Engineer: A strand tryptophan lies among the greasy side chains of this site on the YchJ-like middle NTF2-like domain-containing protein from Crenothrix polyspora.

The target: MTACYCGSGQAFAECCEPYHLSQKQAGTAEVLMRSRYSAFVLENEMYLLTTWDEAKRPLSLDFAKDGVTWQRLEIIRCNKGREVHSQGTVEFKAYYQQDSQHFVLHEISRFSKKQGVWRYIDGAVKVSSVSVAKS

The starting 79-residue minibinder: DEEEEIRKIFEKAINLAEKIEEREEEGDEEYVEKYSKKLEKLFKKLKKKSKNFDVFTGIDPFRLLFILRVLRKFKRKYR

Backbone model:
Amino acid sequence: MTACYCGSGQAFAECCEPYHLSQKQAGTAEVLMRSRYSAFVLENEMYLLTTWDEAKRPLSLDFAKDGVTWQRLEIIRCNKGREVHSQGTVEFKAYYQQDSQHFVLHEISRFSKKQGVWRYIDGAVKVSSVSVAKS
Amino acid sequence: DEEEEIRKIFEKAINLAEKIEEREEEGDEEYVEKYSKKLEKLFKKLKKKSKNFDVFTGIDPFRLLFILRVLRKFKRKYR
């Protein structure tokens, strides 16, 4: 049983996978963000494109060119984005490795809900290097 | 408007980064050296107009990480 990539502590099959299989729809911006992160890990292009705001959606994604290995997701804060809202933000850090170097993607992502469906819009993004921490 | 200008610069940077990678695979070092410096200038312009990506810009993270990869790869080689 595989732990969910989003770091929720649940099994993937009981956390993000039902959204990827169209068995559930995300009820909050945070749930959508977690499921999209897992989709980035699994390179699930269709899920990412269909959960993207129509006006901001790229034509396609090309996972092979970026060489990114996602390592961990840390949710920092959410503002609105609950079931009663139609807009919200999720601030997060996503740790990744690229060409044997470690980085963190720090983003404040915007989400909106139209006709009961949450979609990702865009984000304010910072990328920085991470020094290897001692344990 | 300003958001549209940011997207245009981003698309130019993406296209240039893709061409640099293709030409590097073909061994065209002259192209790679010349246009890596151009990509660096485009990226500086992008950072400035987006206020170091602190404003919502419509830039998808995957393609941004790709540009950063190309810049890091060739930055030390052609300084």

Analyst: That is the target's Trp70. Every structure and binding effect here is computed, not measured. Each trial is compared with the parent, the best design so far.

Engineer: In the binder's loop, Phe53 makes a backbone hydrogen bond with target Val125, and Phe56 rests on target Arg110 and Asp122 through Ala124. Is Phe53Met+Phe56Met predicted to bind more strongly or weakly?

Analyst: More weakly. Met53 has no steady contact, and Met56 only grazes that strand. Flexible methionines may support the loop less well than rings.

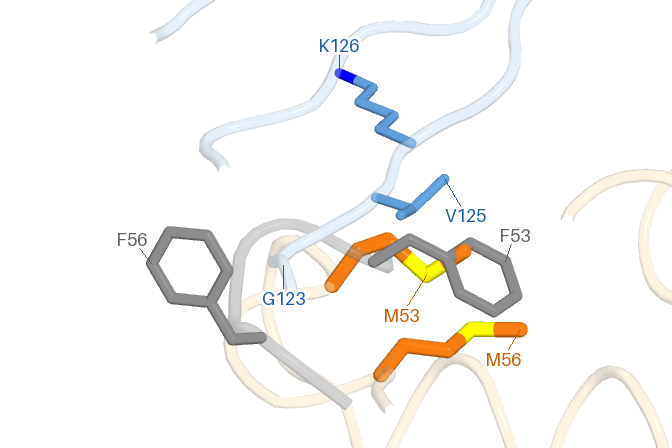
Phe53Met+Phe56Met near target Gly123, Val125 and Lys126, the old binder overlaid on the new pose, with old side chains gray, new orange and target residues blue. The close-ups each come from a single predicted structure, whose polar contacts are dashed; the discussion ignores those that don't recur across predictions.

Engineer: Leu65, in the binder's third helix, touches target Val68, Trp70 and Tyr96 and hydrogen-bonds through backbone to Gln98. True or false: Leu65Ile weakens predicted binding.

Analyst: False, it strengthens it and joins the parent. Ile65 meets target Trp70, Tyr96 and Leu105, while binder Phe56 gains a backbone bond to target Val125. Earlier branching may fit this greasy patch better.

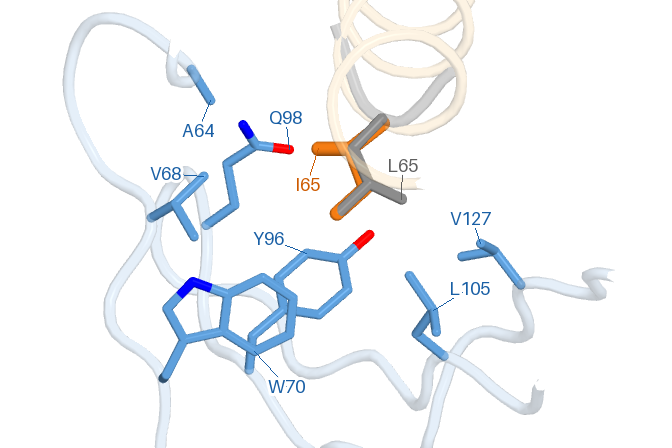
Leu65Ile with target Trp70, Tyr96 and Leu105.

Engineer: Binder Val55 touches target Ala124 and Lys126; binder Arg69 bonds to target Lys65's backbone and forms a salt bridge with Asp99. Would Val55Ala+Arg69Tyr be expected to hold more firmly?

Analyst: No, less firmly. Ala55 keeps only Ala124, and Tyr69 lies against target Asp66 and Gln98 without the salt bridge. The loop's backbone bond also goes, so either change could be responsible.

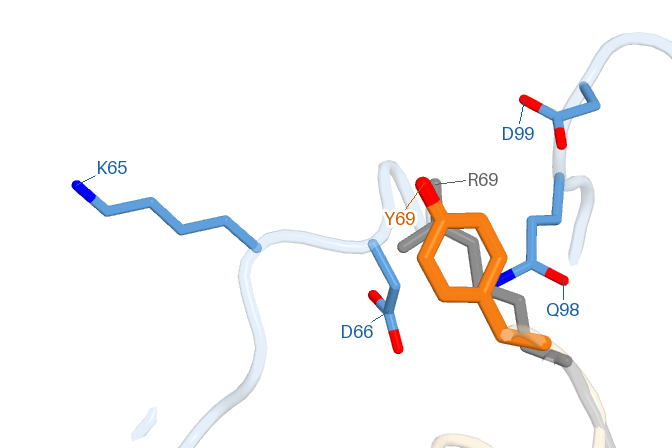
Arg69Tyr with target Lys65, Asp66, Gln98 and Asp99.

Engineer: Binder Phe56 still bonds to target Val125. Which way does predicted affinity move with Phe56Tyr?

Analyst: Downward. Tyr56 merely brushes target Gly123 and Val125, and the bond disappears. The hydroxyl may unsettle the loop's alignment with the strand.

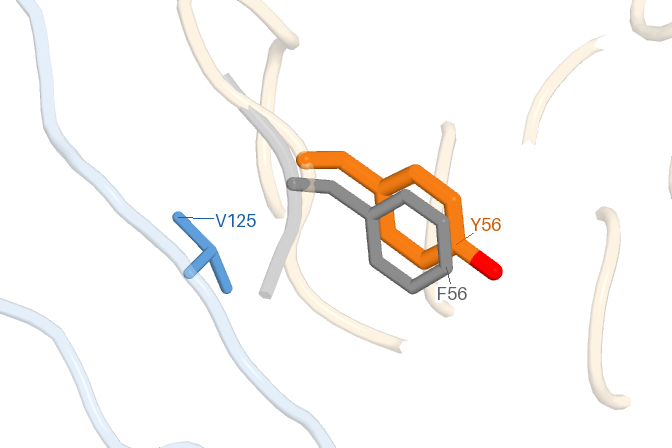
Phe56Tyr with target Val125.

Engineer: Ile14, in the binder's first helix, has no steady target contact; loop residue Asp60 leans on target Trp52. Is Ile14Val+Asp60Asn bad news for predicted binding?

Analyst: No, it rises, and both carry forward. Val14 stays clear and Asn60 lightly touches Trp52, but binder Gly58 gains a backbone bond to target Gly123, and binder Pro61 reaches Val125. Better strand pairing could explain it, though neither change is isolated.

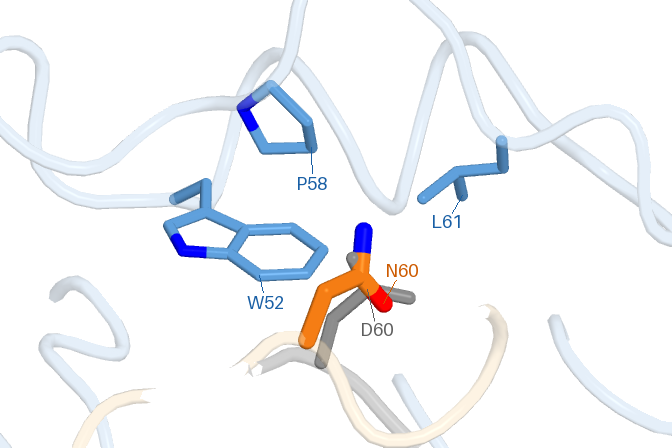
Asp60Asn with target Trp52, Pro58 and Leu61.

Engineer: Binder Leu64, in the third helix, rests on target Val127. Is Leu64Phe a stronger or weaker predicted binder?

Analyst: Far weaker. The ring still touches Val127, but binder Val55 loses its packing and Phe56 its backbone bond. Extra bulk probably pries the loop away.

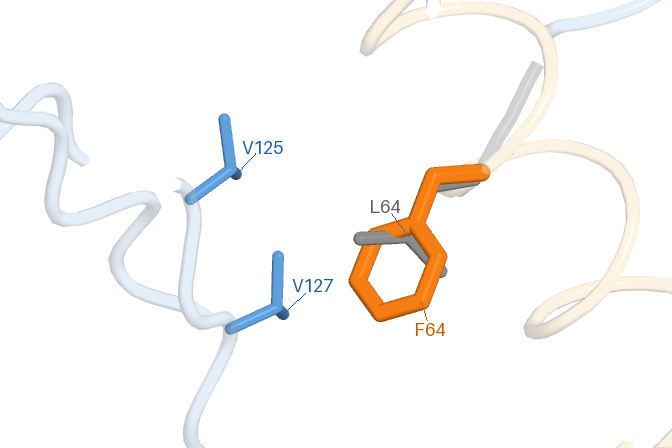
Leu64Phe with target Val125 and Val127.

Engineer: In that helix, Arg63 bonds to the backbone of target Leu61, and Ile67 has no steady target contact. True or false: Arg63Asp+Ile67Val lowers predicted affinity.

Analyst: False, it climbs, and both are kept. Asp63 grazes target Lys65, and Val67 stays clear. Negative charge may suit that lysine, but the contacts don't really explain the gain.

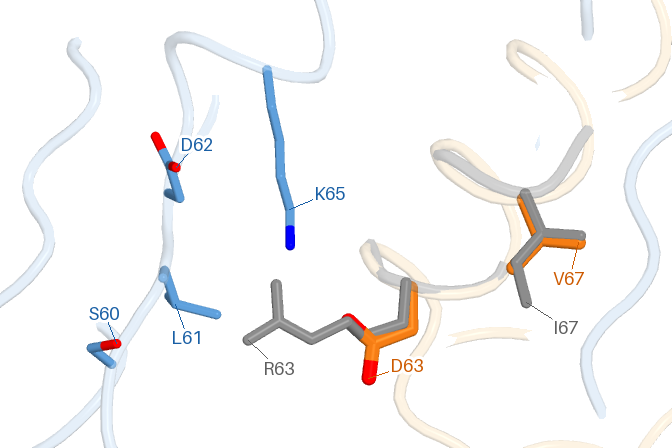
Arg63Asp+Ile67Val near target Leu61, Asp62 and Lys65.

Engineer: Binder Ile65 sits against target Trp70 and Tyr96. Would Ile65Lys give a firmer modelled grip?

Analyst: No, a much looser one. The lysine keeps those contacts and forms a salt bridge with target Asp66, but binder Phe62 loses target Leu48 and Trp52. The bridge probably cannot repay putting charge in a greasy patch.

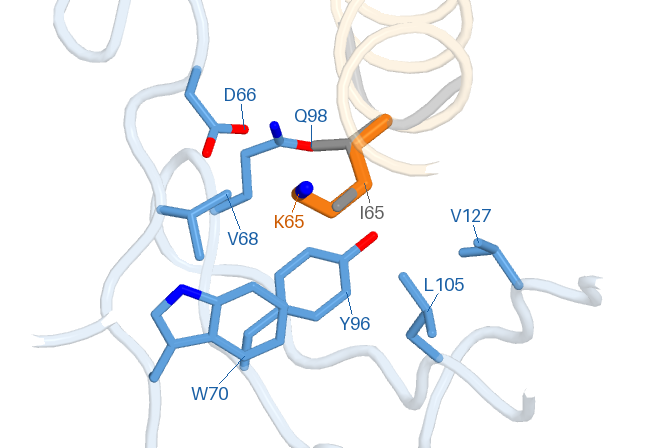
Ile65Lys with target Asp66, Trp70 and Tyr96.

Engineer: Binder Phe56 bonds to target Val125, while Pro61, starting the third helix, touches target Leu105 and Val125. Where does Phe56Ile+Pro61Phe send predicted affinity?

Analyst: Sharply downward. Ile56 loses the bond. Phe61 reaches target Phe40, Trp70 and Leu105, while binder Phe62 again loses Leu48 and Trp52. The neighboring rings may compete for room, though Ile56 could share the blame.

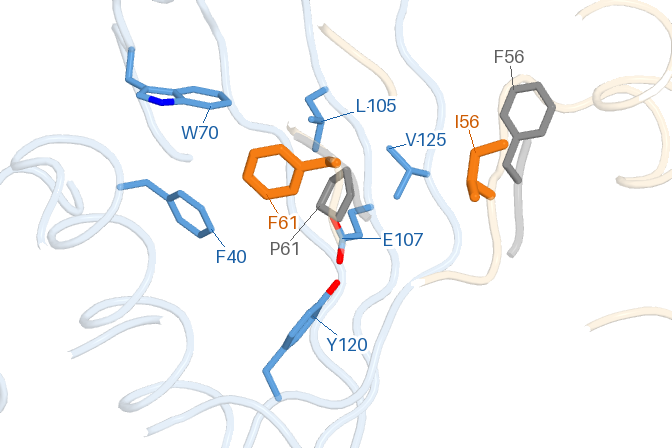
Phe56Ile+Pro61Phe with target Phe40, Trp70, Leu105 and Val125.

Engineer: Binder Asn60 now rests on target Trp52, and binder Phe62 nestles among target Phe40, Leu48, Trp52, Leu61 and Phe63. Is Asn60Ile+Phe62Tyr bad news in the model?

Analyst: Yes, predicted binding suffers. Ile60 touches target Trp52 and Pro58. Tyr62 hydrogen-bonds to target Trp70 but leaves Leu48, Trp52 and Leu61. Its hydroxyl may draw it from the pocket, although Ile60's effect cannot be separated.

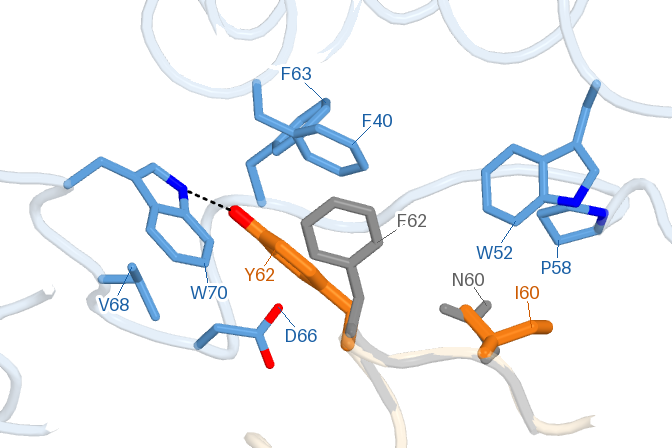
Asn60Ile+Phe62Tyr with target Phe40, Trp52, Pro58 and Trp70.

Engineer: Given that same pocket around binder Phe62, is Phe62Leu predicted stronger or weaker?

Analyst: Weaker. Leu62 retains only target Phe40. It is greasy, but apparently too small to span the pocket.

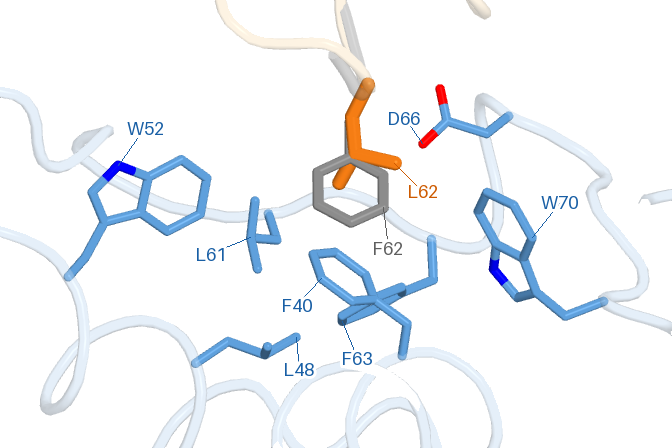
Phe62Leu with target Phe40, Leu48, Trp52, Leu61 and Phe63.

Engineer: Glu26, in the binder's first helix, has no steady target contact. True or false: Glu26Gln weakens predicted binding.

Analyst: False; it barely shifts, and the parent stays. Gln26 is also away from the target, so this charge seems to matter little.

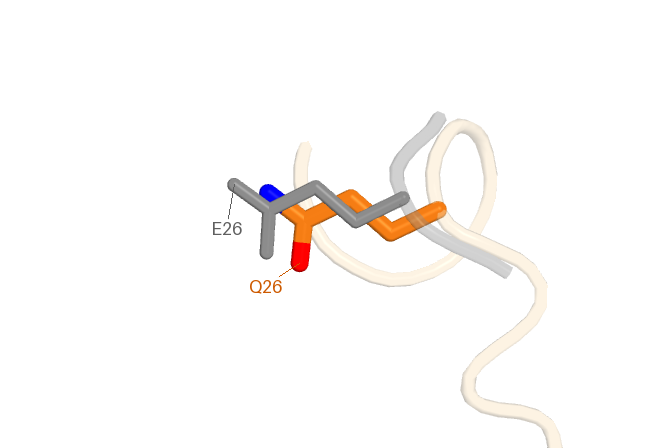
Glu26Gln, with no target residue close enough to draw.

Engineer: Binder loop residue Ile59 skims target Val125, and binder Leu64 touches Val127. Would Ile59Glu+Leu64Phe be expected to hold tighter?

Analyst: No, far more loosely. Glu59 makes only glancing contacts, including target Lys56. Phe64 touches both valines and binder Phe53 settles on the strand, but Val55's packing and Phe56's bond vanish. Phe64 alone causes the same losses, so it may suffice.

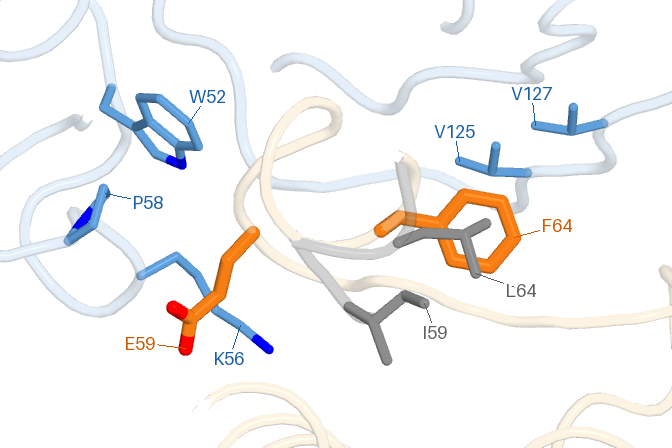
Ile59Glu+Leu64Phe with target Trp52, Lys56, Val125 and Val127.

Engineer: Binder Phe53 now lacks steady target contact, and Asn60 leans on target Trp52. Which way does Phe53Trp+Asn60Asp move computed affinity?

Analyst: Steeply downward. Trp53 just brushes target Lys126, Asp60 has no steady contact, and binder Phe62 loses part of its pocket. This fits a preference for asparagine at 60 without proving it.

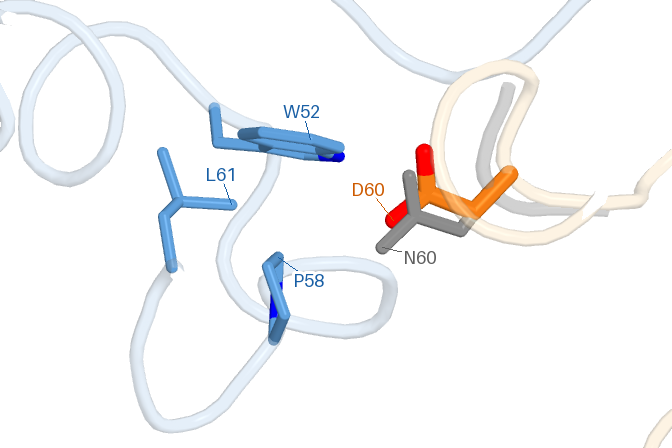
Asn60Asp with target Trp52, Pro58 and Leu61.

Engineer: Leu68, in the binder's third helix, lies on target Val127. Is Leu68Lys bad news for predicted binding?

Analyst: No, it's neutral, and the parent stands. Lys68 keeps the contact and bonds to Val127's backbone. Its carbon chain probably stands in for leucine.

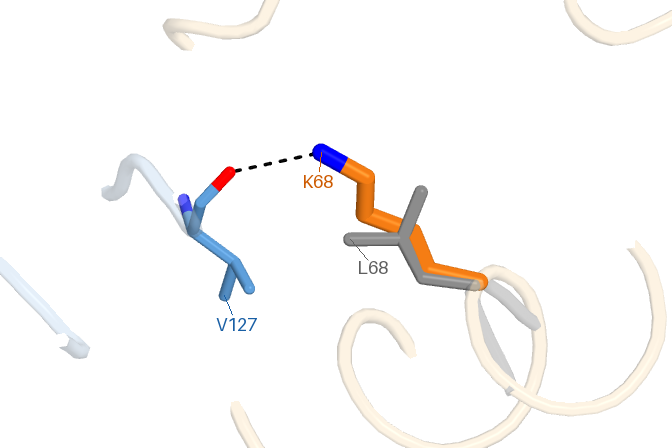
Leu68Lys with target Val127.

Engineer: In the binder's loop, Lys51 has no steady target contact and Thr57 grazes target Gly123 and Ala124. Is Lys51Gly+Thr57Lys predicted stronger or weaker?

Analyst: Neither, about on par, so it isn't kept. Gly51 stays clear and Lys57 rests on Ala124, apparently adding little.

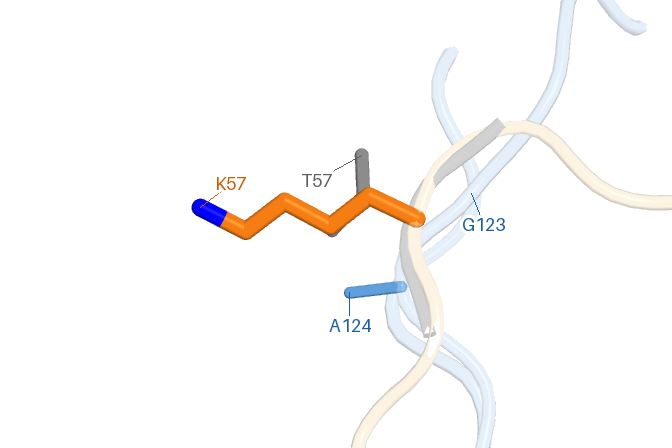
Thr57Lys with target Gly123 and Ala124.

Engineer: Which design is best overall?

Analyst: Ile14Val+Asp60Asn+Arg63Asp+Leu65Ile+Ile67Val, predicted to bind far better than the start, with a confidently modelled interface.

Its sequence: DEEEEIRKIFEKAVNLAEKIEEREEEGDEEYVEKYSKKLEKLFKKLKKKSKNFDVFTGINPFDLIFVLRVLRKFKRKYR

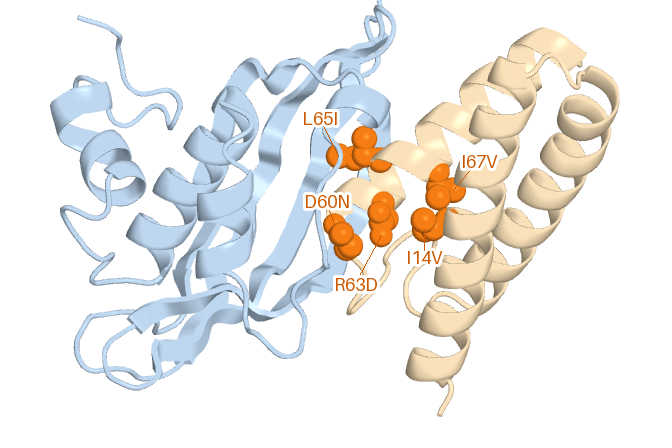
The final complex, target pale blue and binder pale orange, with side chains that differ from the start as orange spheres.

Engineer: What does this target want from a binder?

Analyst: The predictions favor a greasy helix face beside a loop paired with the target's strand. On the binder, that means phenylalanine at 62 filling the pocket, isoleucine at 65 against target Trp70 and Tyr96, and leucine at 64 against Val127. Phe56 and Gly58 supply backbone bonds to target Val125 and Gly123.

With less certainty, since they change only in pairs, the predictions favor binder Val55, neutral Asn60, compact Pro61, acidic Asp63, and Arg69 for target Asp99. Binder position 68 tolerates lysine. Avoid charge at 65, a ring at 64, a smaller side chain at 62 and a hydroxyl on Phe56. New contacts tend not to help when they cost the pocket or the strand pairing.